The target is dephospho-CoA kinase from Uliginvirus, or possibly one domain of it. Enzymes of this family catalyse the last step in making coenzyme A. The site is a largely helical patch of its surface, formed by two stretches that lie well apart in the sequence.

Target sequence: MKVIVVVGGRASGRTTISEQLVKALGEEVRVIDMGAVQEVADEMRQVVDSDLEGLSVRLSRIDKLMDELRANPPNVVLHLRTSPHRQHIAVRRRRLPEDDTIRLGFLREQGRYLDAVVPQVSNRIGSFYFPVIVDRGVSLADFLPEIQQVLK

Starting design, a 90-residue minibinder: MLTRREQRRPRRRLRRLQREFRRQVRRGSSMSKDLIFRAKTGLKVQELFANGFLSEETMRELMRKAFGESEGDEEAQEYKRKLMREFLGE

Here is the predicted structure of the unmutated complex.
Amino acid sequence: MKVIVVVGGRASGRTTISEQLVKALGEEVRVIDMGAVQEVADEMRQVVDSDLEGLSVRLSRIDKLMDELRANPPNVVLHLRTSPHRQHIAVRRRRLPEDDTIRLGFLREQGRYLDAVVPQVSNRIGSFYFPVIVDRGVSLADFLPEIQQVLK
Amino acid sequence: MLTRREQRRPRRRLRRLQREFRRQVRRGSSMSKDLIFRAKTGLKVQELFANGFLSEETMRELMRKAFGESEGDEEAQEYKRKLMREFLGE
């Protein structure tokens, strides 16, 4: 069984792309939305504001997440990269209650840590890192053949 | 952020520091429990840097947080300086 994990910032299209991948690739491929790869980047973002005890706890959690990933690495880490401004517009249009406090500054920081950490996690666990810049007009059809080739 | 090639030397130095730290703790060194906790945390910060997860600036900031900056604990500051010197090959 082949495994793709999809990572990206808030409102970057993770769920949509994940659903499209499931439909396109069928039962022989498992698609994970976010997963431990995303969690490592999220923990790293919070490390810098931690005090000593918080730092120790977050470092231990990162260790555990990396151990889990090494034990069962995905074949592909699909990293959806988009501009924070486009994400902010999408967040506002969704009008979800949990998104009311999402600021552009947060989206910038989240994206910065994903861009820095996700490639390194992929490298350390032996997964194929596949970044896609999700601009206007980019669809699954634009990169699906490349993913299928990597999964062979 | 360190490239994969740049990670080799820091990782080797880190393994040596980790072995030394474990030996110091096992042999009942004069290190206080607080210093042991700070040193353990600092070594994990260095590990993240050596594996390419941190910039040097962030690693140095987290090392300062782990050991305290001007809190008056000279033993902790001396241990931090030792770790940084040996980790960076200086």
């Amino acid at each position: 069984m082949k495994v793709i994990v999809v990572v990206g910032g808030r409102a970057s299209g993770r769920t949509t792309i994940s659903e499209q991948l499931v439909k396109a690739l069928g039962e022989e491929v498992r698609v994970i939305d976010m997963g431990a790869v995303q969690e490592v980047a999220d923990e790293m973002r919070q490390v810098v504001d931690s005090d000593l005890e918080g730092l120790s706890v977050r470092l231990s959690r990162i260790d555990k997440l990396m151990d889990e990933l090494r034990a069962n690495p995905p074949n592909v880490v699909l990293h959806l990269r988009t501009s924070p401004h486009r994400q902010h517009i999408a967040v506002r249009r969704r009008r979800l209650p949990e998104d009311d406090t999402i600021r552009l500054g947060f989206l910038r920081e989240q994206g910065r840590y994903l861009d820095a950490v996700v490639p390194q996690v992929s490298n350390r666990i032996g997964s194929f890192y596949f970044p896609v810049i999700v601009d206007r007009g980019v669809s699954l059809a634009d990169f699906l053949p490349e993913i299928q080739q990597v999964l062979k | 952020m360190l490239t994969r090639r740049e990670q080799r030397r820091p990782r080797r130095r880190l393994r040596r520091l980790q072995r030394e730290f474990r030996r110091q703790v096992r042999r009942g060194s004069s290190m206080s429990k607080d210093l042991i906790f700070r040193a353990k945390t600092g070594l994990k910060v260095q590990e993240l840097f050596a594996n390419g997860f941190l910039s040097e600036e962030t690693m140095r900031e987290l090392m300062r947080k782990a050991f305290g900056e001007s809190e008056g604990d000279e033993e902790a500051q001396e241990y931090k300086r030792k770790l940084m010197r040996e980790f960076l090959g200086e």

Every structure and outcome here is computed, with each verdict coming from a prediction of the interface rather than a laboratory measurement. Each mutant makes one edit to the current lead, the best design so far, and is compared with it.

## Gly52 to threonine

Problem: What does p.Gly52Thr do in the loop after the binder's second helix?

Solution: It underperforms in silico by a wide margin. Gly52 only grazes target Gln120, yet with threonine the complex cannot be modelled reliably. The loop may need a backbone shape that glycine adopts easily and a branched residue resists.

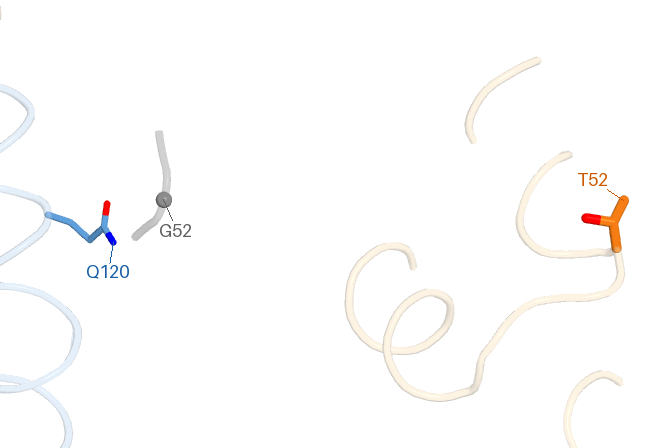
The p.Gly52Thr mutant overlaid on the earlier pose near target Gln120, with the old side chain gray, the new one orange and target residues blue. Only one of the repeated predictions is pictured each time, with dashes for its possible hydrogen bonds; the text follows the consensus of the predictions, so the two can differ.

## Leu48 to glutamate

Problem: How does the second helix take the negative charge of p.Leu48Glu?

Solution: The mutant draws level in silico and is not kept. Like leucine, glutamate rests against target Met44 and Leu59, though it brings a like charge near target Asp63. New contacts elsewhere, including binder Val45 against target Leu55, may offset that.

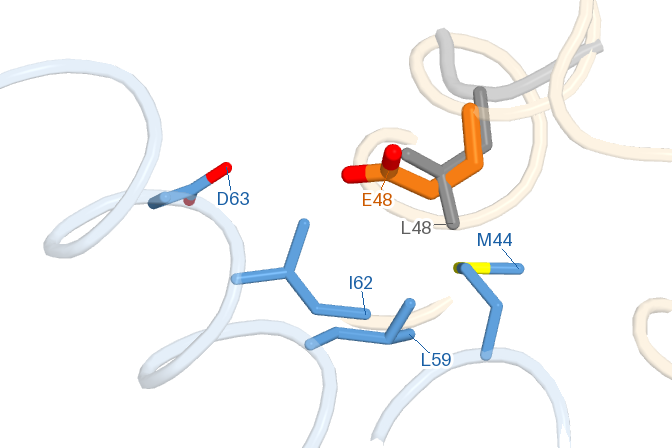
The p.Leu48Glu edit with target Met44, Leu59, Ile62 and Asp63.

## Thr41 to histidine

Problem: What follows from p.Thr41His, which adds a ring to the second helix?

Solution: It underperforms in silico. Threonine nestles against target Leu52 and Leu55, whereas histidine leaves both and hydrogen-bonds to target Ser56. Binder Phe37 and Leu54 also lose contacts, so the new bond seems a poor trade for the packing.

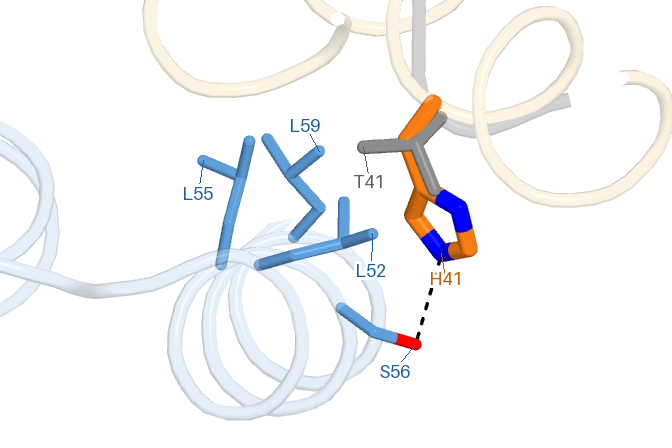
The p.Thr41His edit with target Leu52, Leu55, Ser56 and Leu59.

## Lys44 to asparagine

Problem: How does p.Lys44Asn, also in the second helix, compare?

Solution: It heavily underperforms in silico. Lysine lies along target Leu59 and forms a salt bridge with target Asp63. Asparagine yields no trustworthy model of the complex, perhaps because it is too short to serve both residues.

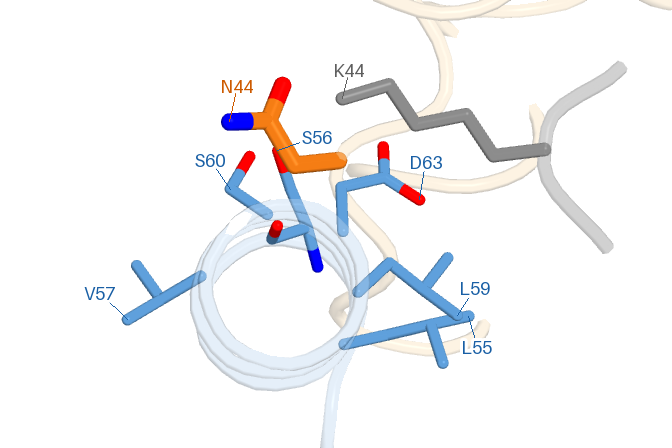
The p.Lys44Asn mutant overlaid on the earlier pose, near target Ser56, Leu59, Ser60 and Asp63.

## Lys44 to isoleucine

Problem: And what of the nonpolar p.Lys44Ile?

Solution: This mutant badly underperforms in silico, and its placement is uncertain. Isoleucine could in principle pack against target Leu59, but it has no polar tip to offer target Asp63.

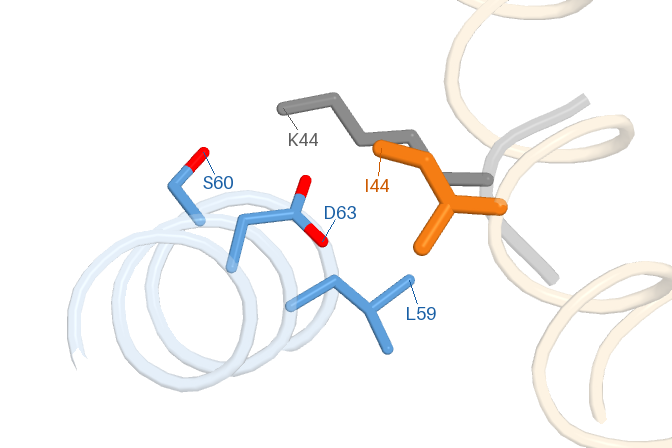
The p.Lys44Ile edit with target Leu59, Ser60 and Asp63.

## Lys44 to phenylalanine

Problem: How does an aromatic side chain fare there, in p.Lys44Phe?

Solution: It too underperforms in silico by a long way, with no dependable binding arrangement predicted. A rigid, nonpolar ring probably cannot stand in for a flexible chain that ends in a hydrogen-bond donor beside target Asp63.

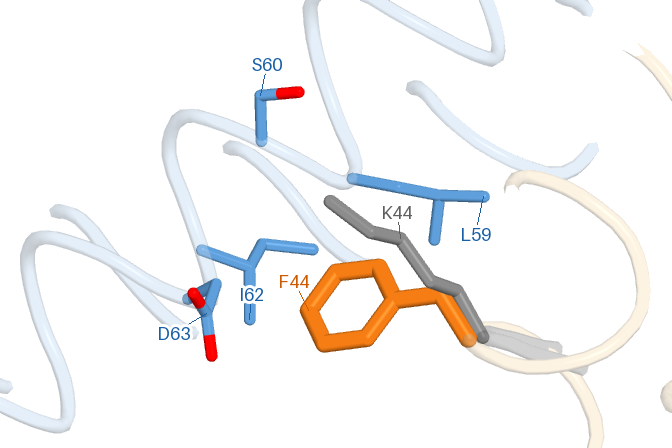
The p.Lys44Phe edit with target Leu59, Ser60, Ile62 and Asp63.

## Arg38 to leucine

Problem: What is the effect of p.Arg38Leu, earlier in the second helix?

Solution: The edit sharply underperforms in silico. Both arginine and leucine pack against target Leu52, so the contacts do not explain the drop.

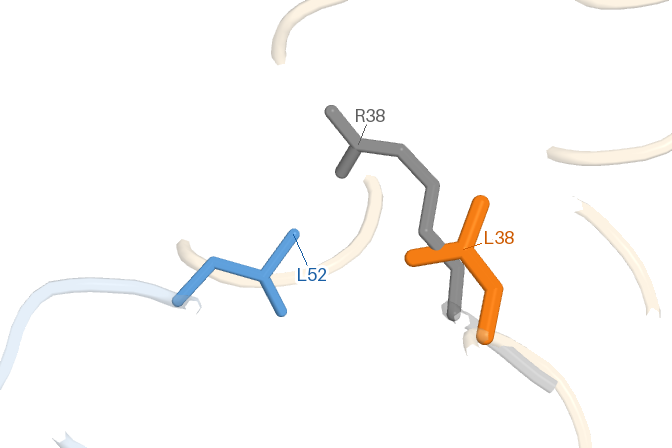
The p.Arg38Leu edit with target Leu52.

## Phe53 to glutamine

Problem: How does the loop after the second helix respond to p.Phe53Gln?

Solution: The mutant severely underperforms in silico. Phenylalanine sits among target Met66, Val117, Gln120, Val121 and Arg124, while glutamine leaves the binder without a convincing position. A polar amide likely suits this largely greasy patch poorly.

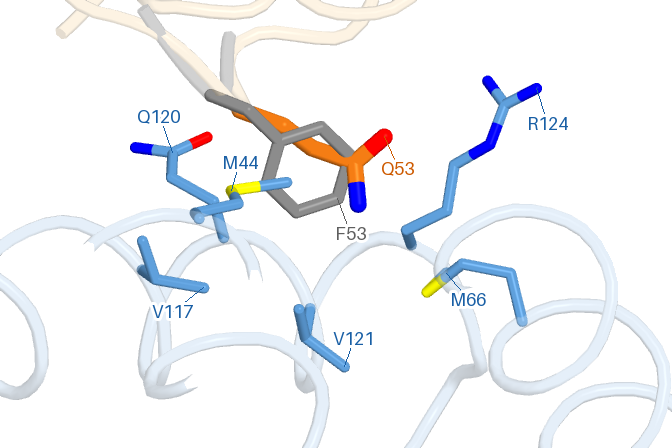
The p.Phe53Gln edit with target Met44, Met66, Val117, Gln120, Val121 and Arg124.

## Arg11 to serine

Problem: What happens when p.Arg11Ser removes a charge from the first helix?

Solution: It underperforms in silico. Arg11 lies near target Arg124, so removing it might be expected to ease repulsion. Serine, however, makes no lasting contact, and binder Phe53 loses touch with Arg124. The long side chain may contribute more than its charge costs.

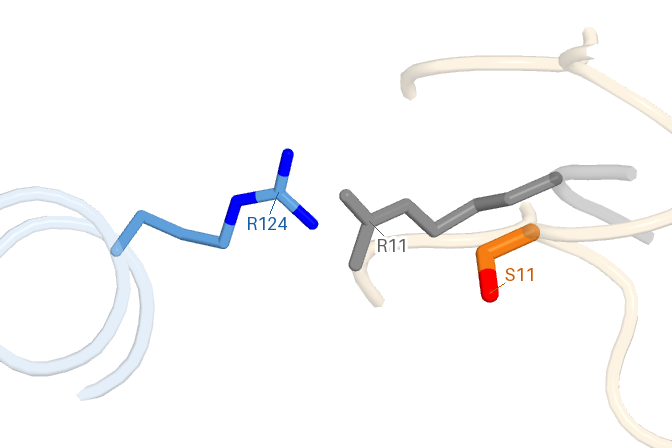
The p.Arg11Ser edit with target Arg124.

## Gln7 to methionine

Problem: What does p.Gln7Met do one turn earlier in that helix?

Solution: In silico it is a tie, and glutamine stays. Gln7 only brushes target Gln120 and Arg124, and methionine finds no stable partner, so little seems at stake. Binder Phe53 loses contact with target Met66 at no evident cost.

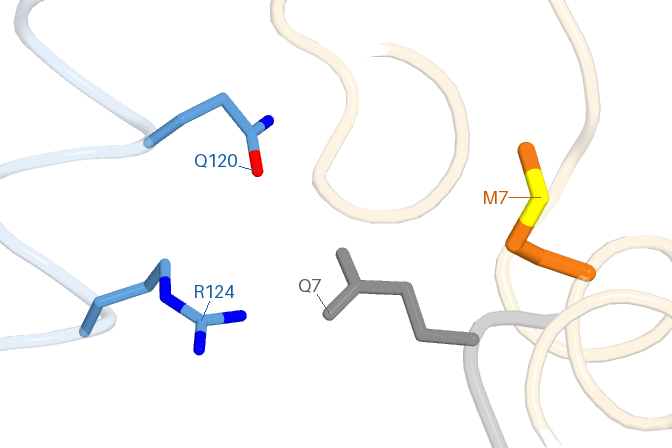
The p.Gln7Met edit with target Gln120 and Arg124.

## Lys65 to proline

Problem: How does p.Lys65Pro play out in the third helix?

Solution: It underperforms in silico, and drastically. Lysine hydrogen-bonds to the backbone of target Val48, whereas the proline mutant cannot be placed with confidence. Proline lacks the backbone amide hydrogen that a helix relies on, so the damage may be to the binder's own shape.

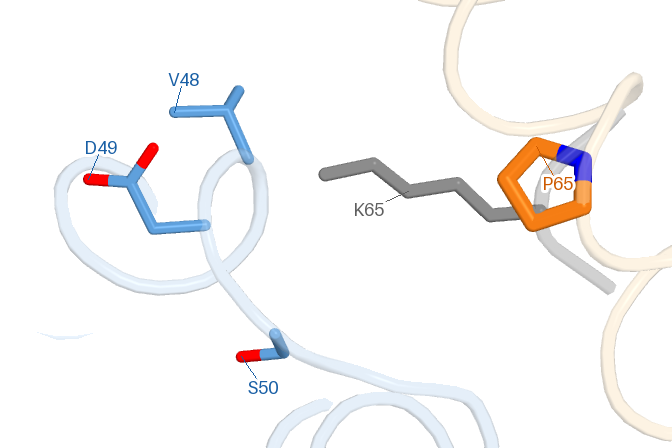
The p.Lys65Pro mutant overlaid on the earlier pose, near target Val48, Asp49 and Ser50.

## Arg38 to histidine

Problem: Back in the second helix, how does p.Arg38His compare?

Solution: This edit underperforms in silico, though less than leucine does here. Histidine still touches target Leu52, but binder Thr41 no longer does, and binder Phe53 parts from target Arg124. Arginine's length or charge may matter, since neither replacement matches it despite reaching Leu52.

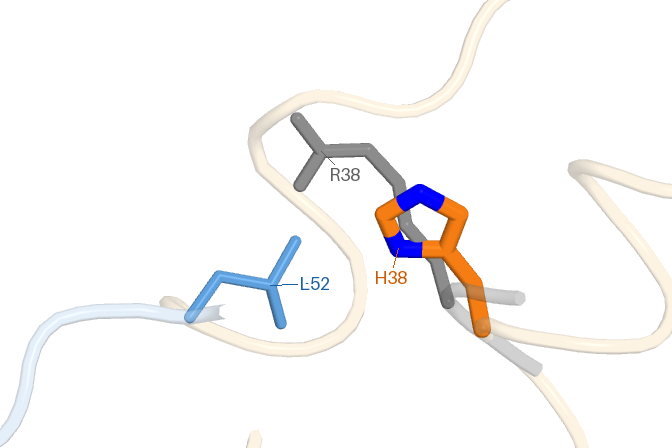
The p.Arg38His edit with target Leu52.

## Phe37 to glycine

Problem: What comes of removing the neighbouring side chain with p.Phe37Gly?

Solution: The mutant underperforms in silico. The ring's packing against target Leu52 and Ser56 disappears, and binder Arg38 and Thr41 let go of Leu52 as well. Phe37 appears to hold this cluster together, and glycine may also loosen the helix.

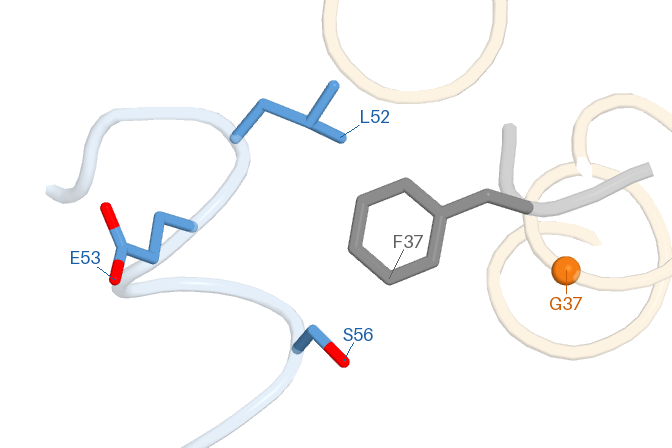
The p.Phe37Gly edit with target Leu52, Glu53 and Ser56.

## Lys44 to glutamine

Problem: What does p.Lys44Gln do in the second helix?

Solution: It outperforms in silico and becomes the current lead. Glutamine keeps the packing on target Leu59 and replaces the salt bridge to target Asp63 with a hydrogen bond. Set beside asparagine, isoleucine and phenylalanine, this suggests that the position needs reach and a polar tip, while charge is optional. Why glutamine beats lysine is not clear from the contacts.

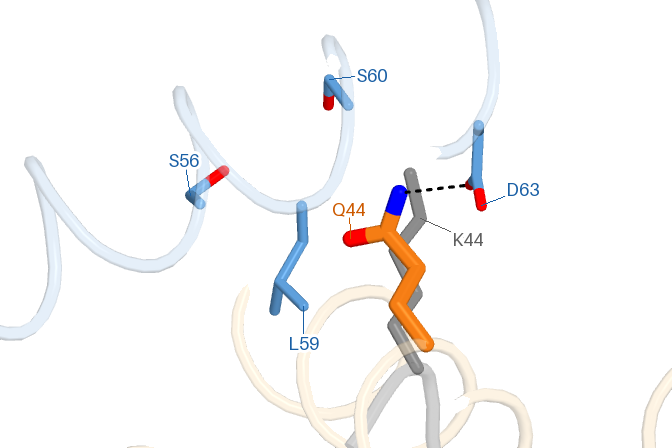
The p.Lys44Gln edit with target Ser56, Leu59, Ser60 and Asp63.

## Phe53 to leucine

Problem: With Gln44 in place, how does the loop edit p.Phe53Leu fare?

Solution: The mutant outperforms in silico and takes over as the current lead. Leucine keeps the ring's contacts with target Val117 and Gln120 but gives up Met44, Met66 and Val121. Meanwhile, binder Gln44 gains a hydrogen bond to target Ser60. A smaller side chain that stays nonpolar, unlike glutamine, may let the binder settle more comfortably.

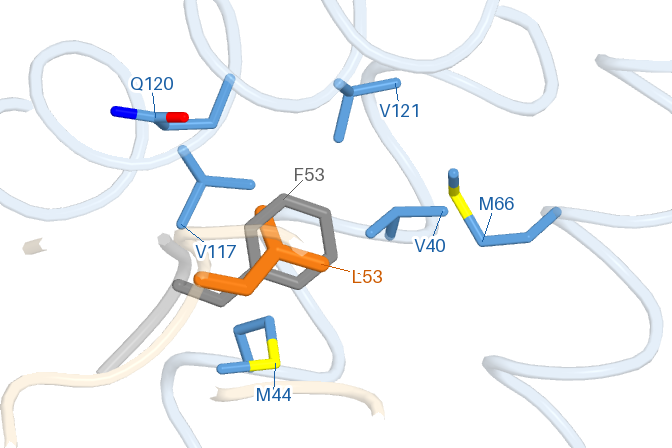
The p.Phe53Leu edit with target Met44, Met66, Val117, Gln120 and Val121.

## Glu61 to lysine

Problem: What does the charge reversal p.Glu61Lys do in the third helix?

Solution: It holds even in silico, so the current lead is unchanged. Either side chain merely skims target Val48, which probably leaves its charge little to act on.

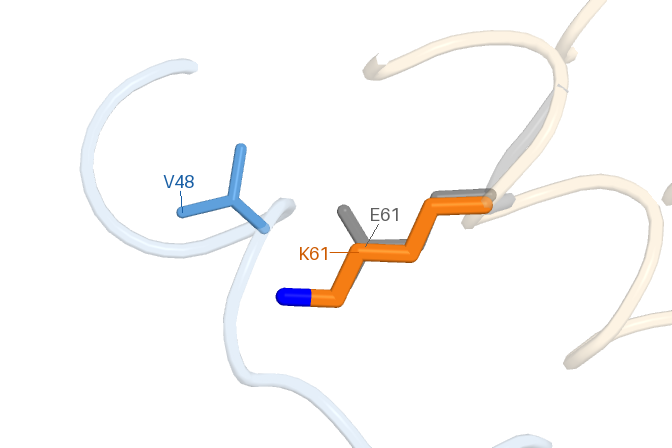
The p.Glu61Lys edit with target Val48.

## Lys65 to valine

Problem: One turn further along, how does p.Lys65Val compare?

Solution: Valine outperforms in silico, and the edit is kept. In the current lead, lysine hydrogen-bonds to the backbone of target Val48 and Ser50. Valine instead packs against target Asp51 and Leu55, while binder Gln44 loses its bond to target Ser60. Compact packing seems worth more here than those exposed polar contacts, provided the helix keeps the backbone hydrogen bonding that proline would break.

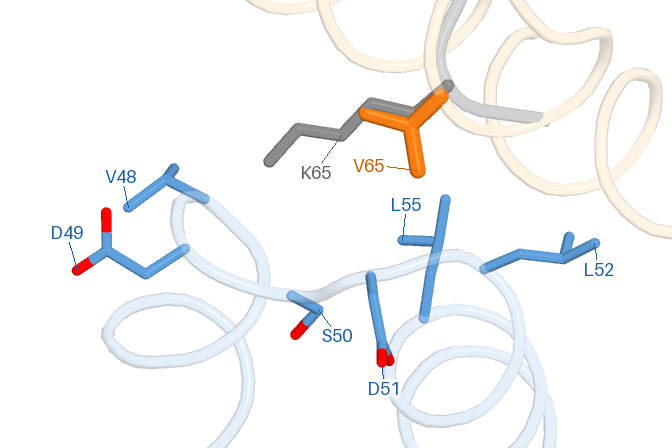
The p.Lys65Val edit with target Val48, Ser50, Asp51 and Leu55.

## The design and its target

The best design carries p.Lys44Gln, p.Phe53Leu and p.Lys65Val. It far outperforms the starting design in silico, and its interface is predicted with confidence.

Final sequence: MLTRREQRRPRRRLRRLQREFRRQVRRGSSMSKDLIFRAKTGLQVQELFANGLLSEETMRELMRVAFGESEGDEEAQEYKRKLMREFLGE

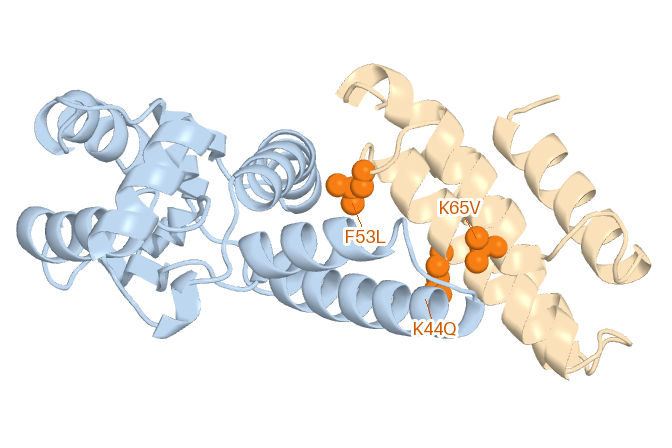
The whole final complex, with the target pale blue, the binder pale orange and the side chains that differ from the start as orange spheres.

The predictions favor covering the target's exposed nonpolar residues. Binder Phe37, Arg38 and Thr41 gather around target Leu52, and each does better than the replacements tried. Binder Leu62 and a compact Val65 join Thr41 on target Leu55. Binder Leu48 covers target Met44, Leu59 and Ile62, although its position also tolerates glutamate. Binder position 53, which ends up against target Met44 and Val117, prefers a medium-sized nonpolar side chain.

At the polar margins, the models favor a long, flexible hydrogen-bond donor at binder position 44, ideally glutamine, spanning target Leu59 and Asp63. In the first helix, Arg4 hydrogen-bonds to target Asn123, and Arg11 is worth keeping beside target Arg124 despite their like charges. Binder positions 7 and 61 appear more forgiving.

The predictions argue against replacing binder Gly52 with a branched residue, putting proline at 65, making 53 polar, making 44 short or nonpolar, and giving up the packing around target Leu52.